User: How can a nanobody grip a surface where greasy side chains lie among charged ones? My target is the ribosomal silencing factor RsfS from Actinomycetota.

Target sequence: MPASTKSRHLAQLAAEAALDKLATDVTLIDVSSRFPLADMFVIASAANHRQVKAVCEGIEKALSAEGVKPLNREGQSDSHWILLDYEEIVVHVQLAEDRDYYSIERLWKDCPIEVVNG

Starting nanobody: QVQLQESGGGLVQPGGSLRLSCAASGFTLSDAHMSWVRQAPEKGLEWVSTIRARSGSTYYKDSVKGRFTVSRDNAKNTLYLQMNSLKPEDAAQYYCARLRRSRITLTDLGIDLRGQGTQVTVSS

Predicted starting complex, target first:
Amino acid sequence: MPASTKSRHLAQLAAEAALDKLATDVTLIDVSSRFPLADMFVIASAANHRQVKAVCEGIEKALSAEGVKPLNREGQSDSHWILLDYEEIVVHVQLAEDRDYYSIERLWKDCPIEVVNG
Amino acid sequence: QVQLQESGGGLVQPGGSLRLSCAASGFTLSDAHMSWVRQAPEKGLEWVSTIRARSGSTYYKDSVKGRFTVSRDNAKNTLYLQMNSLKPEDAAQYYCARLRRSRITLTDLGIDLRGQGTQVTVSS
């Protein structure tokens, strides 16, 4: 029940871009078996608000090079948690201090979860 | 003015067919995930089908798979639901819904716009 090859490719590109911007706890979740609106979630942590924005910008640049733009963004004004909706994948970039409070991974614990190491 | 308007409902016998339409105004359909949801009396909203924004990939609730087809005509900015082999349990008010990914509603559809709905009645 894995996500499509295209969806996994986009998720890996986003994860690599996040790691290039020194994000931590970069995690992929294959939600395709349970969720009709996306195949993959990409979750990344950043140490501060400036880095949250830099990680998001890096992801957007990498995906734009593949011709992919987000459908929607949420959370840019305060930069605690930015959501980028790319249709096949949804990217979450959160302050590291808030990562455990939100615990997105727990909502999807029955789905395949992969930690991406740089 | 951003709105959705459903039409095409009606009374049909079991085994019959209906085609629902959902006209969108004020936004481009293919820029948003769209779903059909339905509500029978004294029940909550039930997800029926989704068409993803740009890719147009389609997804269906198991009980309607093979009988219902979601599609859209981007030139007319209109979403459709073709319903075949209708059963009494399909009777409901049907809504088309625009969906938005939200940090608040992580696991649900995230409906940010829906129309007034169109009634489908299946009677023997």
């Amino acid at each position: 029940m894995p996500a499509s090859t295209k969806s996994r490719h986009l998720a890996q590109l986003a994860a690599e871009a996040a790691l290039d911007k020194l994000a931590t706890d970069v995690t992929l979740i294959d939600v395709s078996s349970r969720f009709p609106l996306a195949d993959m979630f990409v979750i990344a942590s950043a140490a501060n608000h400036r880095q949250v924005k830099a990680v998001c910008e890096g992801i957007e640049k990498a995906l734009s090079a593949e011709g992919v733009k987000p459908l929607n963004r949420e959370g840019q004004s305060d930069s605690h948690w930015i959501l980028l909706d790319y249709e096949e994948i949804v990217v979450h970039v959160q302050l590291a201090e808030d990562r455990d409070y939100y615990s997105i991974e727990r909502l999807w614990k029955d789905c395949p979860i992969e930690v991406v190491n740089g | 003015q951003v709105q959705l308007q459903e039409s095409g409902g009606g009374l049909v016998q079991p085994g019959g067919s209906l085609r629902l339409s959902c006209a969108a105004s004020g936004f481009t359909l293919s820029d948003a995930h769209m779903s059909w949801v339905r509500q029978a009396p004294e029940k909550g909203l039930e997800w029926v089908s989704t068409i993803r924004a740009r890719s147009g990939s389609t997804y269906y609730k198991d009980s309607v798979k093979g009988r219902f087809t979601v599609s859209r005509d981007n030139a007319k900015n209109t979403l459709y639901l073709q319903m075949n082999s209708l059963k009494p349990e399909d009777a409901a008010q049907y809504y088309c819904a625009r969906l938005r990914r939200s940090r608040i509603t992580l696991t649900d559809l995230g409906i940010d716009l829906r129309g007034q709905g169109t009634q489908v009645t299946v009677s023997s």

Reply: It has to cover nonpolar groups without stranding polar ones away from water. Here the target's loops and strands present Phe35, Pro36, Leu37 and Leu71 alongside the acids Asp39, Glu74, Asp85 and Glu87. All structures and binding effects are computed, not measured, and may be mistaken. Numbering is sequential along each chain, not an antibody scheme. Each step mutates the template, the best design so far.

User: What does Arg54Gly do in CDR2?

Reply: Arg54 rests on target Leu71, hydrogen-bonds to the backbone of Lys69 and uses its own backbone to bond to Glu87. The mutant is predicted to bind far worse. No reliable pose emerges, but removing the side chain plausibly costs those contacts and loosens the loop.

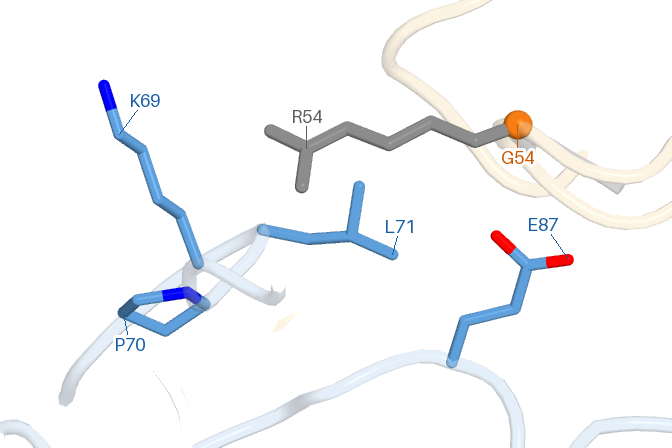
Arg54Gly laid onto the earlier pose, with the old side chain gray, the new residue orange, and target Lys69, Pro70, Leu71 and Glu87 blue. Only one of the repeated predictions is pictured each time, with dashes for its possible hydrogen bonds; the text follows the consensus of the predictions, so the two can differ.

User: And His33Tyr in CDR1?

Reply: His33 touches target Leu37, Leu71 and Glu87. Predicted affinity is about the same, so histidine stays. Tyrosine keeps those partners and hydrogen-bonds to target Asp85, a gain perhaps offset by packing lost elsewhere.

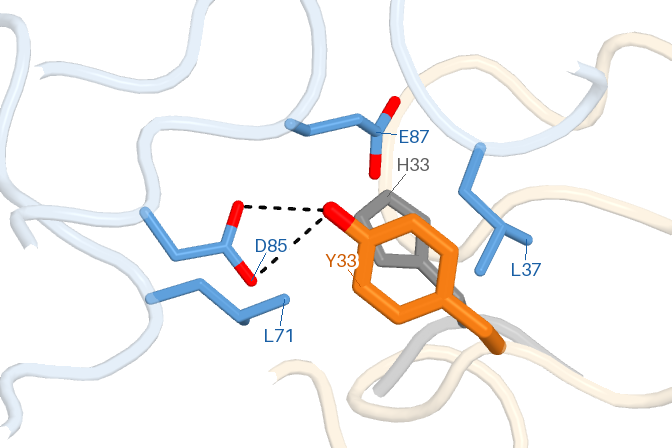
His33Tyr with target Leu37, Leu71, Asp85 and Glu87.

User: What about Ala32Tyr next door?

Reply: Ala32 has no lasting contact with the target. The calculation is indifferent to this mutation, and it is not kept. Tyrosine finds no steady partner either, which probably explains the result.

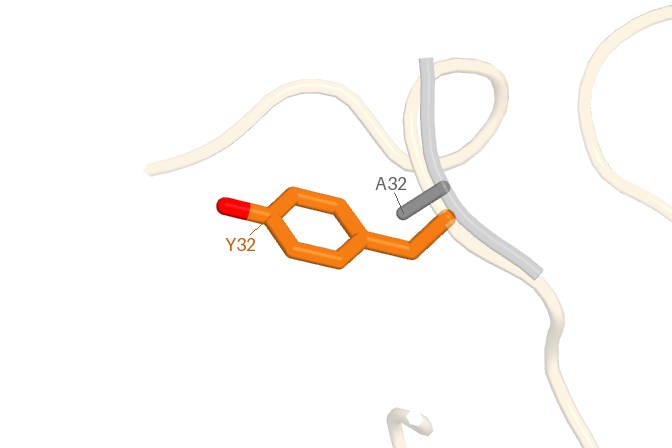
Ala32Tyr, with no target residue near enough to draw.

User: How does Arg101Trp fare in CDR3?

Reply: Arg101 lies against target Phe35, Leu37, Asp85 and Val90. Predicted binding hardly changes, and the template keeps arginine. Tryptophan leaves Asp85 and adds target Ala38, Phe41 and Leu83, so touching more residues is evidently not enough.

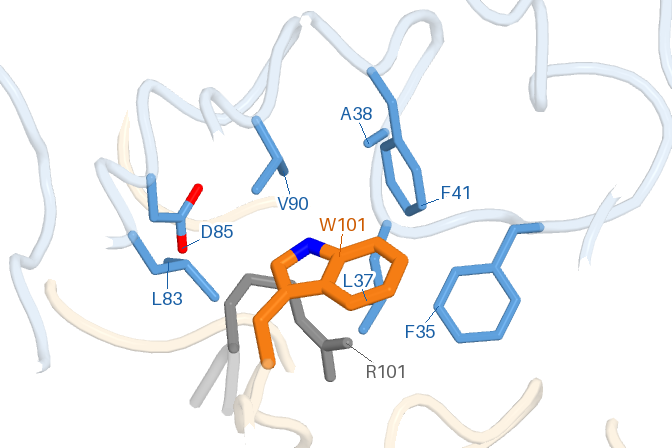
Arg101Trp among target Phe35, Leu37, Phe41, Leu83, Asp85 and Val90.

User: What happens with Ser55Leu in CDR2?

Reply: Ser55 hydrogen-bonds to target Glu87 through both backbone and side chain. Leucine is predicted to weaken binding and is dropped. Its pose is uncertain, but it has no hydroxyl to offer the carboxylate, a likely cause.

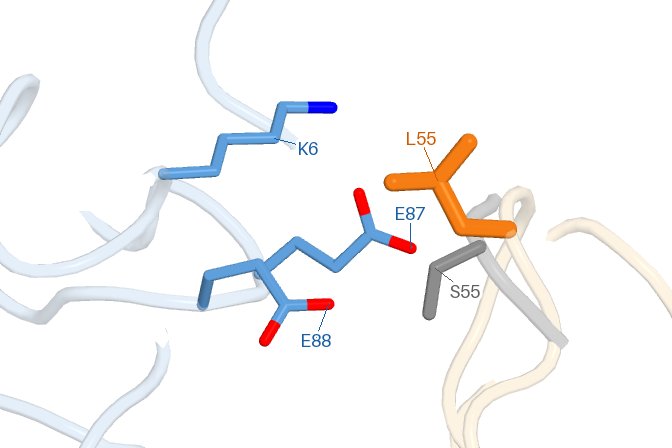
Ser55Leu near target Lys6, Glu87 and Glu88.

User: And Ala53Pro in the same loop?

Reply: Ala53 touches target Leu71. The modelled interface improves, and this becomes the template. Proline contacts both Leu71 and Glu87, while binder Thr50 gains target Leu37. The ring may add a snug surface while holding the loop in a suitable shape.

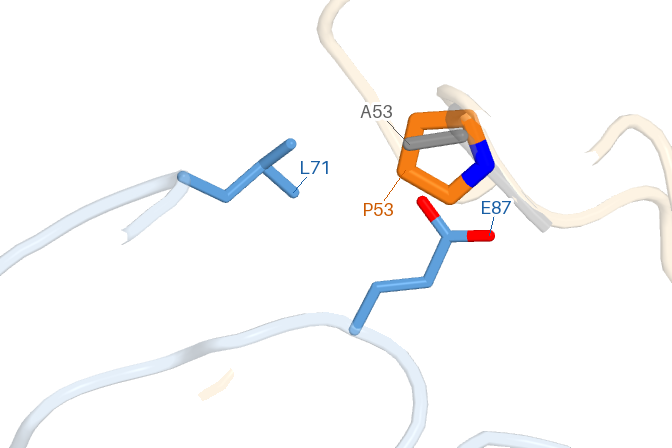
Ala53Pro with target Leu71 and Glu87.

User: What does Ser55His do on that template?

Reply: Ser55 still holds target Glu87 by backbone and hydroxyl. Predicted affinity is far lower, so serine stays. The mutant cannot be placed with confidence; histidine can hydrogen-bond, but its ring may be too large for serine's geometry.

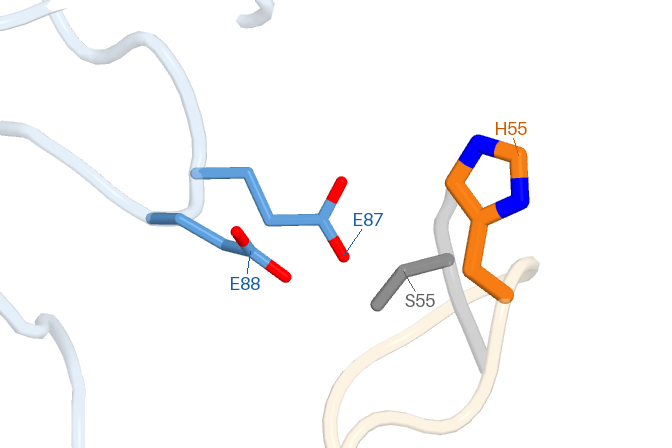
Ser55His near target Glu87 and Glu88.

User: How about Pro53Trp?

Reply: Pro53 sits against target Leu71 and Glu87. Tryptophan is strongly disfavored by the calculation, and proline remains. With no dependable pose, I can only infer that a spot accepting alanine and proline lacks room for an indole.

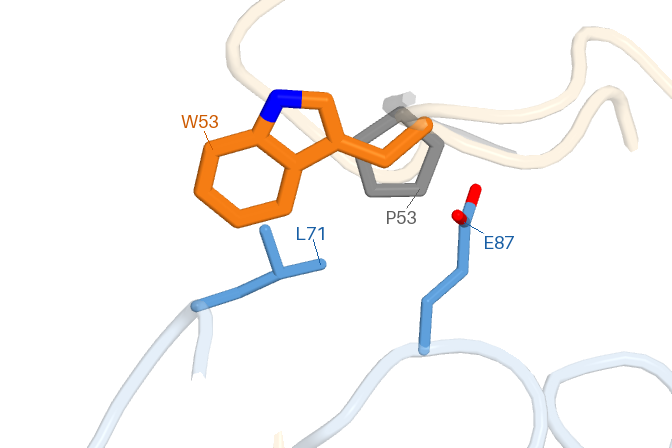
Pro53Trp with target Leu71 and Glu87.

User: What comes of Asp31Trp in CDR1?

Reply: Asp31 only grazes target Leu71. The mutant is predicted to bind worse and is set aside. Tryptophan makes no closer contact, while binder Arg54 trades a hydrogen bond to the target's Pro70 backbone for a salt bridge with Glu87. The bulk may disturb neighboring CDR2, though the contacts do not settle it.

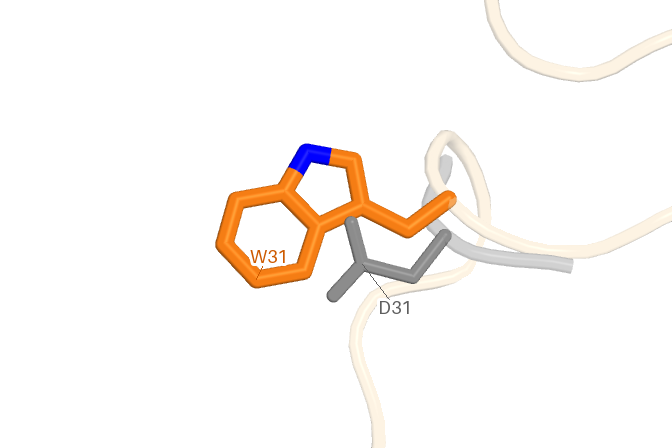
Asp31Trp, with no target residue close enough to show.

User: And Arg100Ala in CDR3?

Reply: Arg100 hydrogen-bonds to target Asn72. The modelled interface deteriorates sharply, so arginine is retained. Alanine has no steady partner, and binder His33, Thr50 and Arg101 lose contact with target Glu87, Leu37 and Phe35, respectively. Despite some new packing elsewhere, this suggests that Arg100 helps position the surrounding loops.

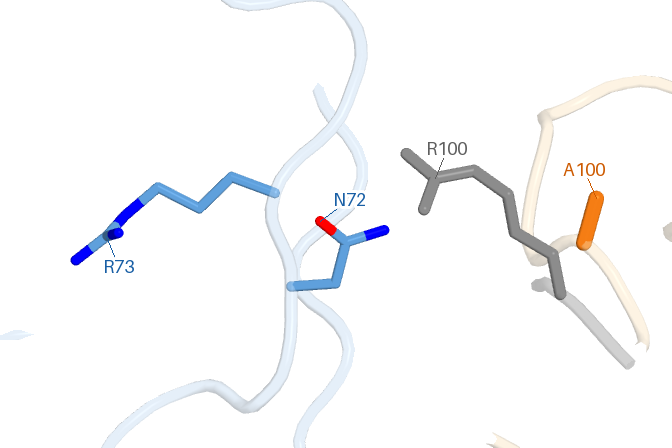
Arg100Ala near target Asn72 and Arg73.

User: What does Arg54Tyr change?

Reply: In this template Arg54 bonds to the backbones of target Lys69 and Pro70, covers Leu71 and makes its backbone bond to Glu87. Tyrosine is predicted to weaken binding greatly and is discarded. Only the Glu87 bond survives. Taken with the glycine step, this points to a need for arginine's reach and hydrogen-bond donors, which bulk alone cannot replace.

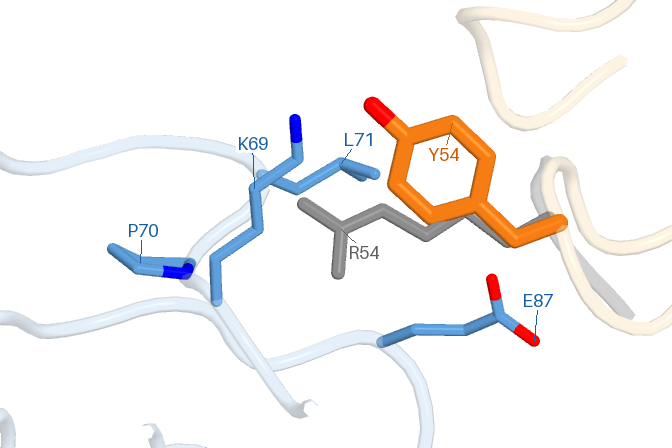
Arg54Tyr with target Lys69, Pro70, Leu71 and Glu87.

User: How does Arg101Ile fare?

Reply: Arg101 now touches target Phe35, Leu37 and Asp85. Predicted affinity is higher, and the mutation joins Ala53Pro in the template. Isoleucine meets target Phe35, Leu37 and Val90, while binder His33 gains a hydrogen bond to Asp85. Since tryptophan brings no gain, compact fit probably matters beyond greasiness. Binder Arg100 also loses its bond to target Asn72, so that bond alone is unlikely to explain the Arg100Ala result.

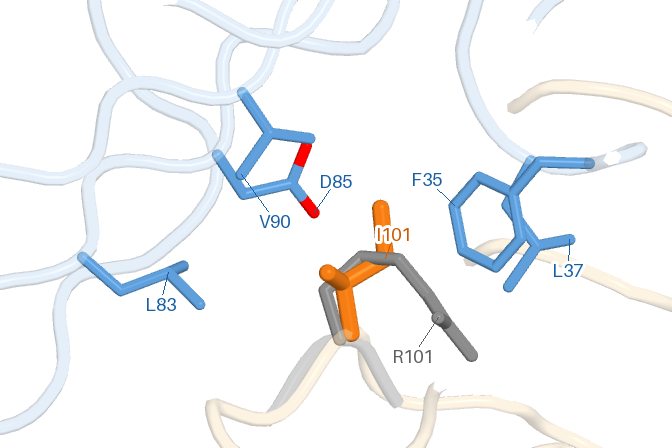
Arg101Ile among target Phe35, Leu37, Leu83, Asp85 and Val90.

User: And His33Ile?

Reply: His33 now leans on target Leu37 and bonds to Asp85. The mutant is predicted to bind far worse, leaving the template unchanged. Isoleucine makes no stable contact, and binder Arg52 loses its hold on target Pro36 and Ala38. Histidine and the earlier tolerated tyrosine both offer a ring that can hydrogen-bond, which may be what this position needs.

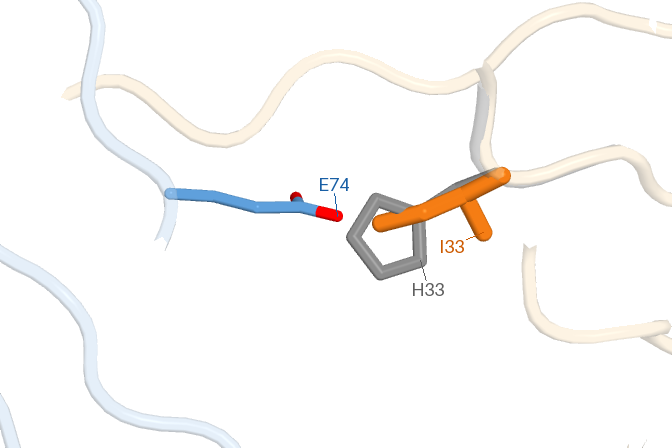
His33Ile with target Glu74, the old binder laid onto the new pose.

User: What about Asp31Ser?

Reply: Asp31 still just brushes target Leu71. Predicted affinity is essentially unchanged, and aspartate stays. Serine is equally peripheral, although binder Arg54 gains a bond to the target's Tyr86 backbone and a salt bridge with Glu87. This edge position seems to tolerate a small residue more readily than tryptophan.

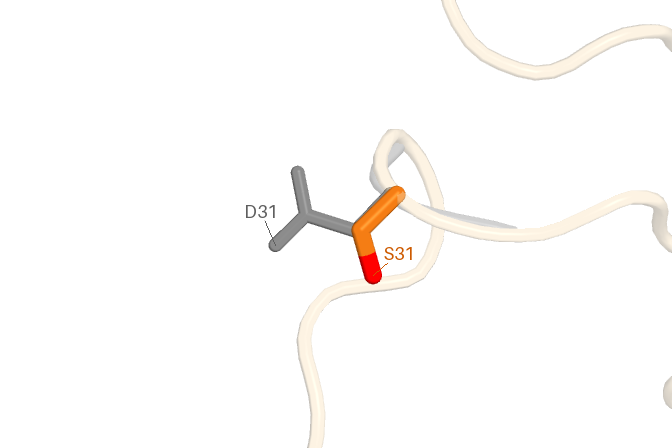
Asp31Ser, with no target residue within drawing range.

User: What happens with Thr107Pro in CDR3?

Reply: Binder Thr107 touches target Leu107 and Trp108 in the starting design but has no steady partner in this template. The mutant is predicted to bind about as well and is not adopted. Proline has no steady partner either. Binder Ser102 replaces Arg103 at target Glu74, and binder Tyr59 and Ile104 reach target Pro36 and Phe35, so gains and losses may cancel.

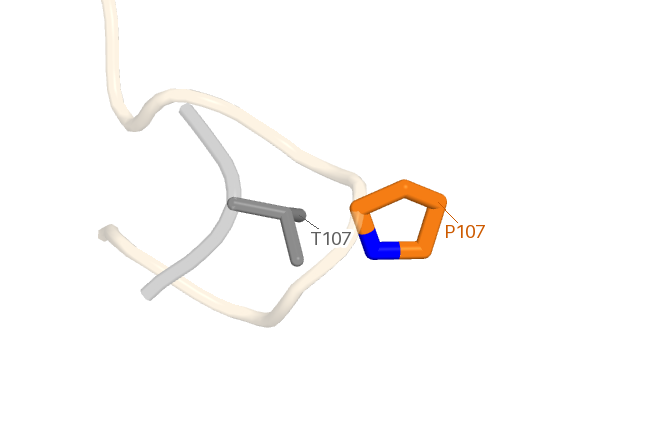
Thr107Pro, with no target residue near enough to appear.

User: And Leu106Glu beside it?

Reply: Binder Leu106 rests on target Leu107, in a helix, and on Trp108. The mutation is predicted to strengthen binding and enters the template. Glutamate keeps only Leu107 and forms no salt bridge, so its own contacts do not explain the gain. Elsewhere, binder Tyr59 reaches target Pro36, binder Ile101 reaches target Phe41, and binder Ser102 takes over target Glu74 from Arg103. CDR3 may settle more comfortably, but a similar rearrangement brings no benefit with Thr107Pro.

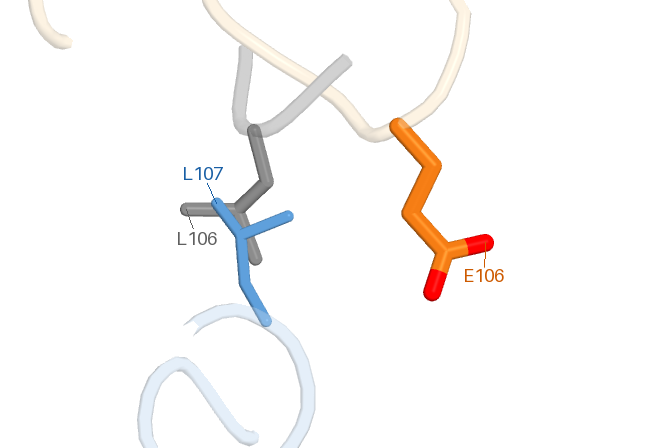
Leu106Glu with target Leu107, the old binder laid onto the new pose.

User: What does Ser55Lys do?

Reply: Ser55 retains its hydrogen bonds to target Glu87. Lysine is heavily disfavored by the calculation and is not kept. It forms a salt bridge with target Glu88, but the Glu87 bonds vanish, as does the one from binder Arg54's backbone. An opposite charge apparently cannot make up for that close fit.

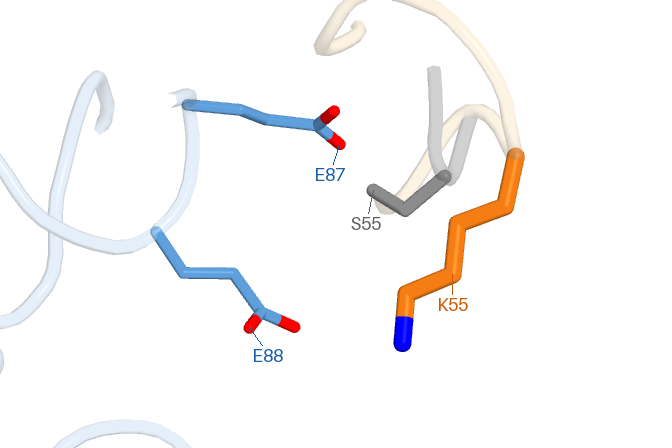
Ser55Lys with target Glu87 and Glu88.

User: Which design is best overall?

Reply: It is Ala53Pro+Arg101Ile+Leu106Glu, which is predicted to bind far better than the start and has a confidently modelled interface.

Final sequence: QVQLQESGGGLVQPGGSLRLSCAASGFTLSDAHMSWVRQAPEKGLEWVSTIRPRSGSTYYKDSVKGRFTVSRDNAKNTLYLQMNSLKPEDAAQYYCARLRISRITETDLGIDLRGQGTQVTVSS

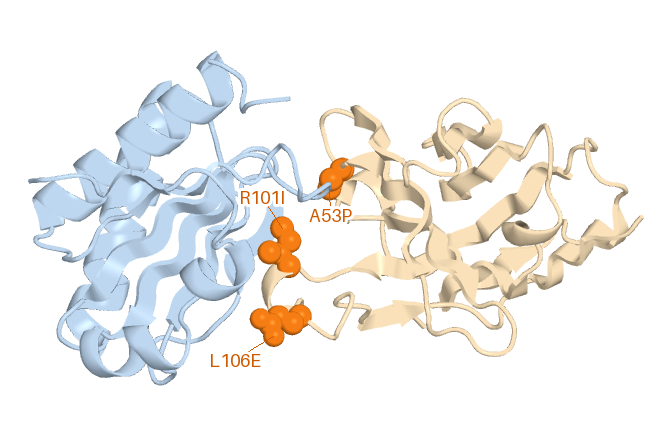
The whole complex, with the target pale blue, the binder pale orange and the side chains of Ala53Pro+Arg101Ile+Leu106Glu as orange spheres.

User: What does this target want from a binder?

Reply: The predictions favor a closely fitted CDR2 around target Leu71 and Glu87: compact proline at 53, arginine at 54 reaching the target backbone, and small, hydrogen-bonding serine at 55. Binder Arg52 adds a salt bridge to target Asp39 and bonds to the Pro36 and Ala38 backbones, though no step tests it.

At the target's nonpolar patch of Phe35, Leu37, Phe41 and Val90, they favor isoleucine at binder position 101, with a polar ring at 33 to meet target Asp85. Binder Trp47, Thr50, Tyr59, Leu99 and Ile104 complete the cover over the target's Phe35 to Leu37 loop. Arginine at 100 and glutamate at 106 are also favored, possibly through loop shape.

The calculations argue against tryptophan at 31 or 53, isoleucine at 33, glycine or tyrosine at 54, alanine at 100, and all the larger side chains tried at 55, whether greasy, aromatic or charged. They favor covering the nonpolar patch while keeping the hydrogen bonds around target Glu87 intact.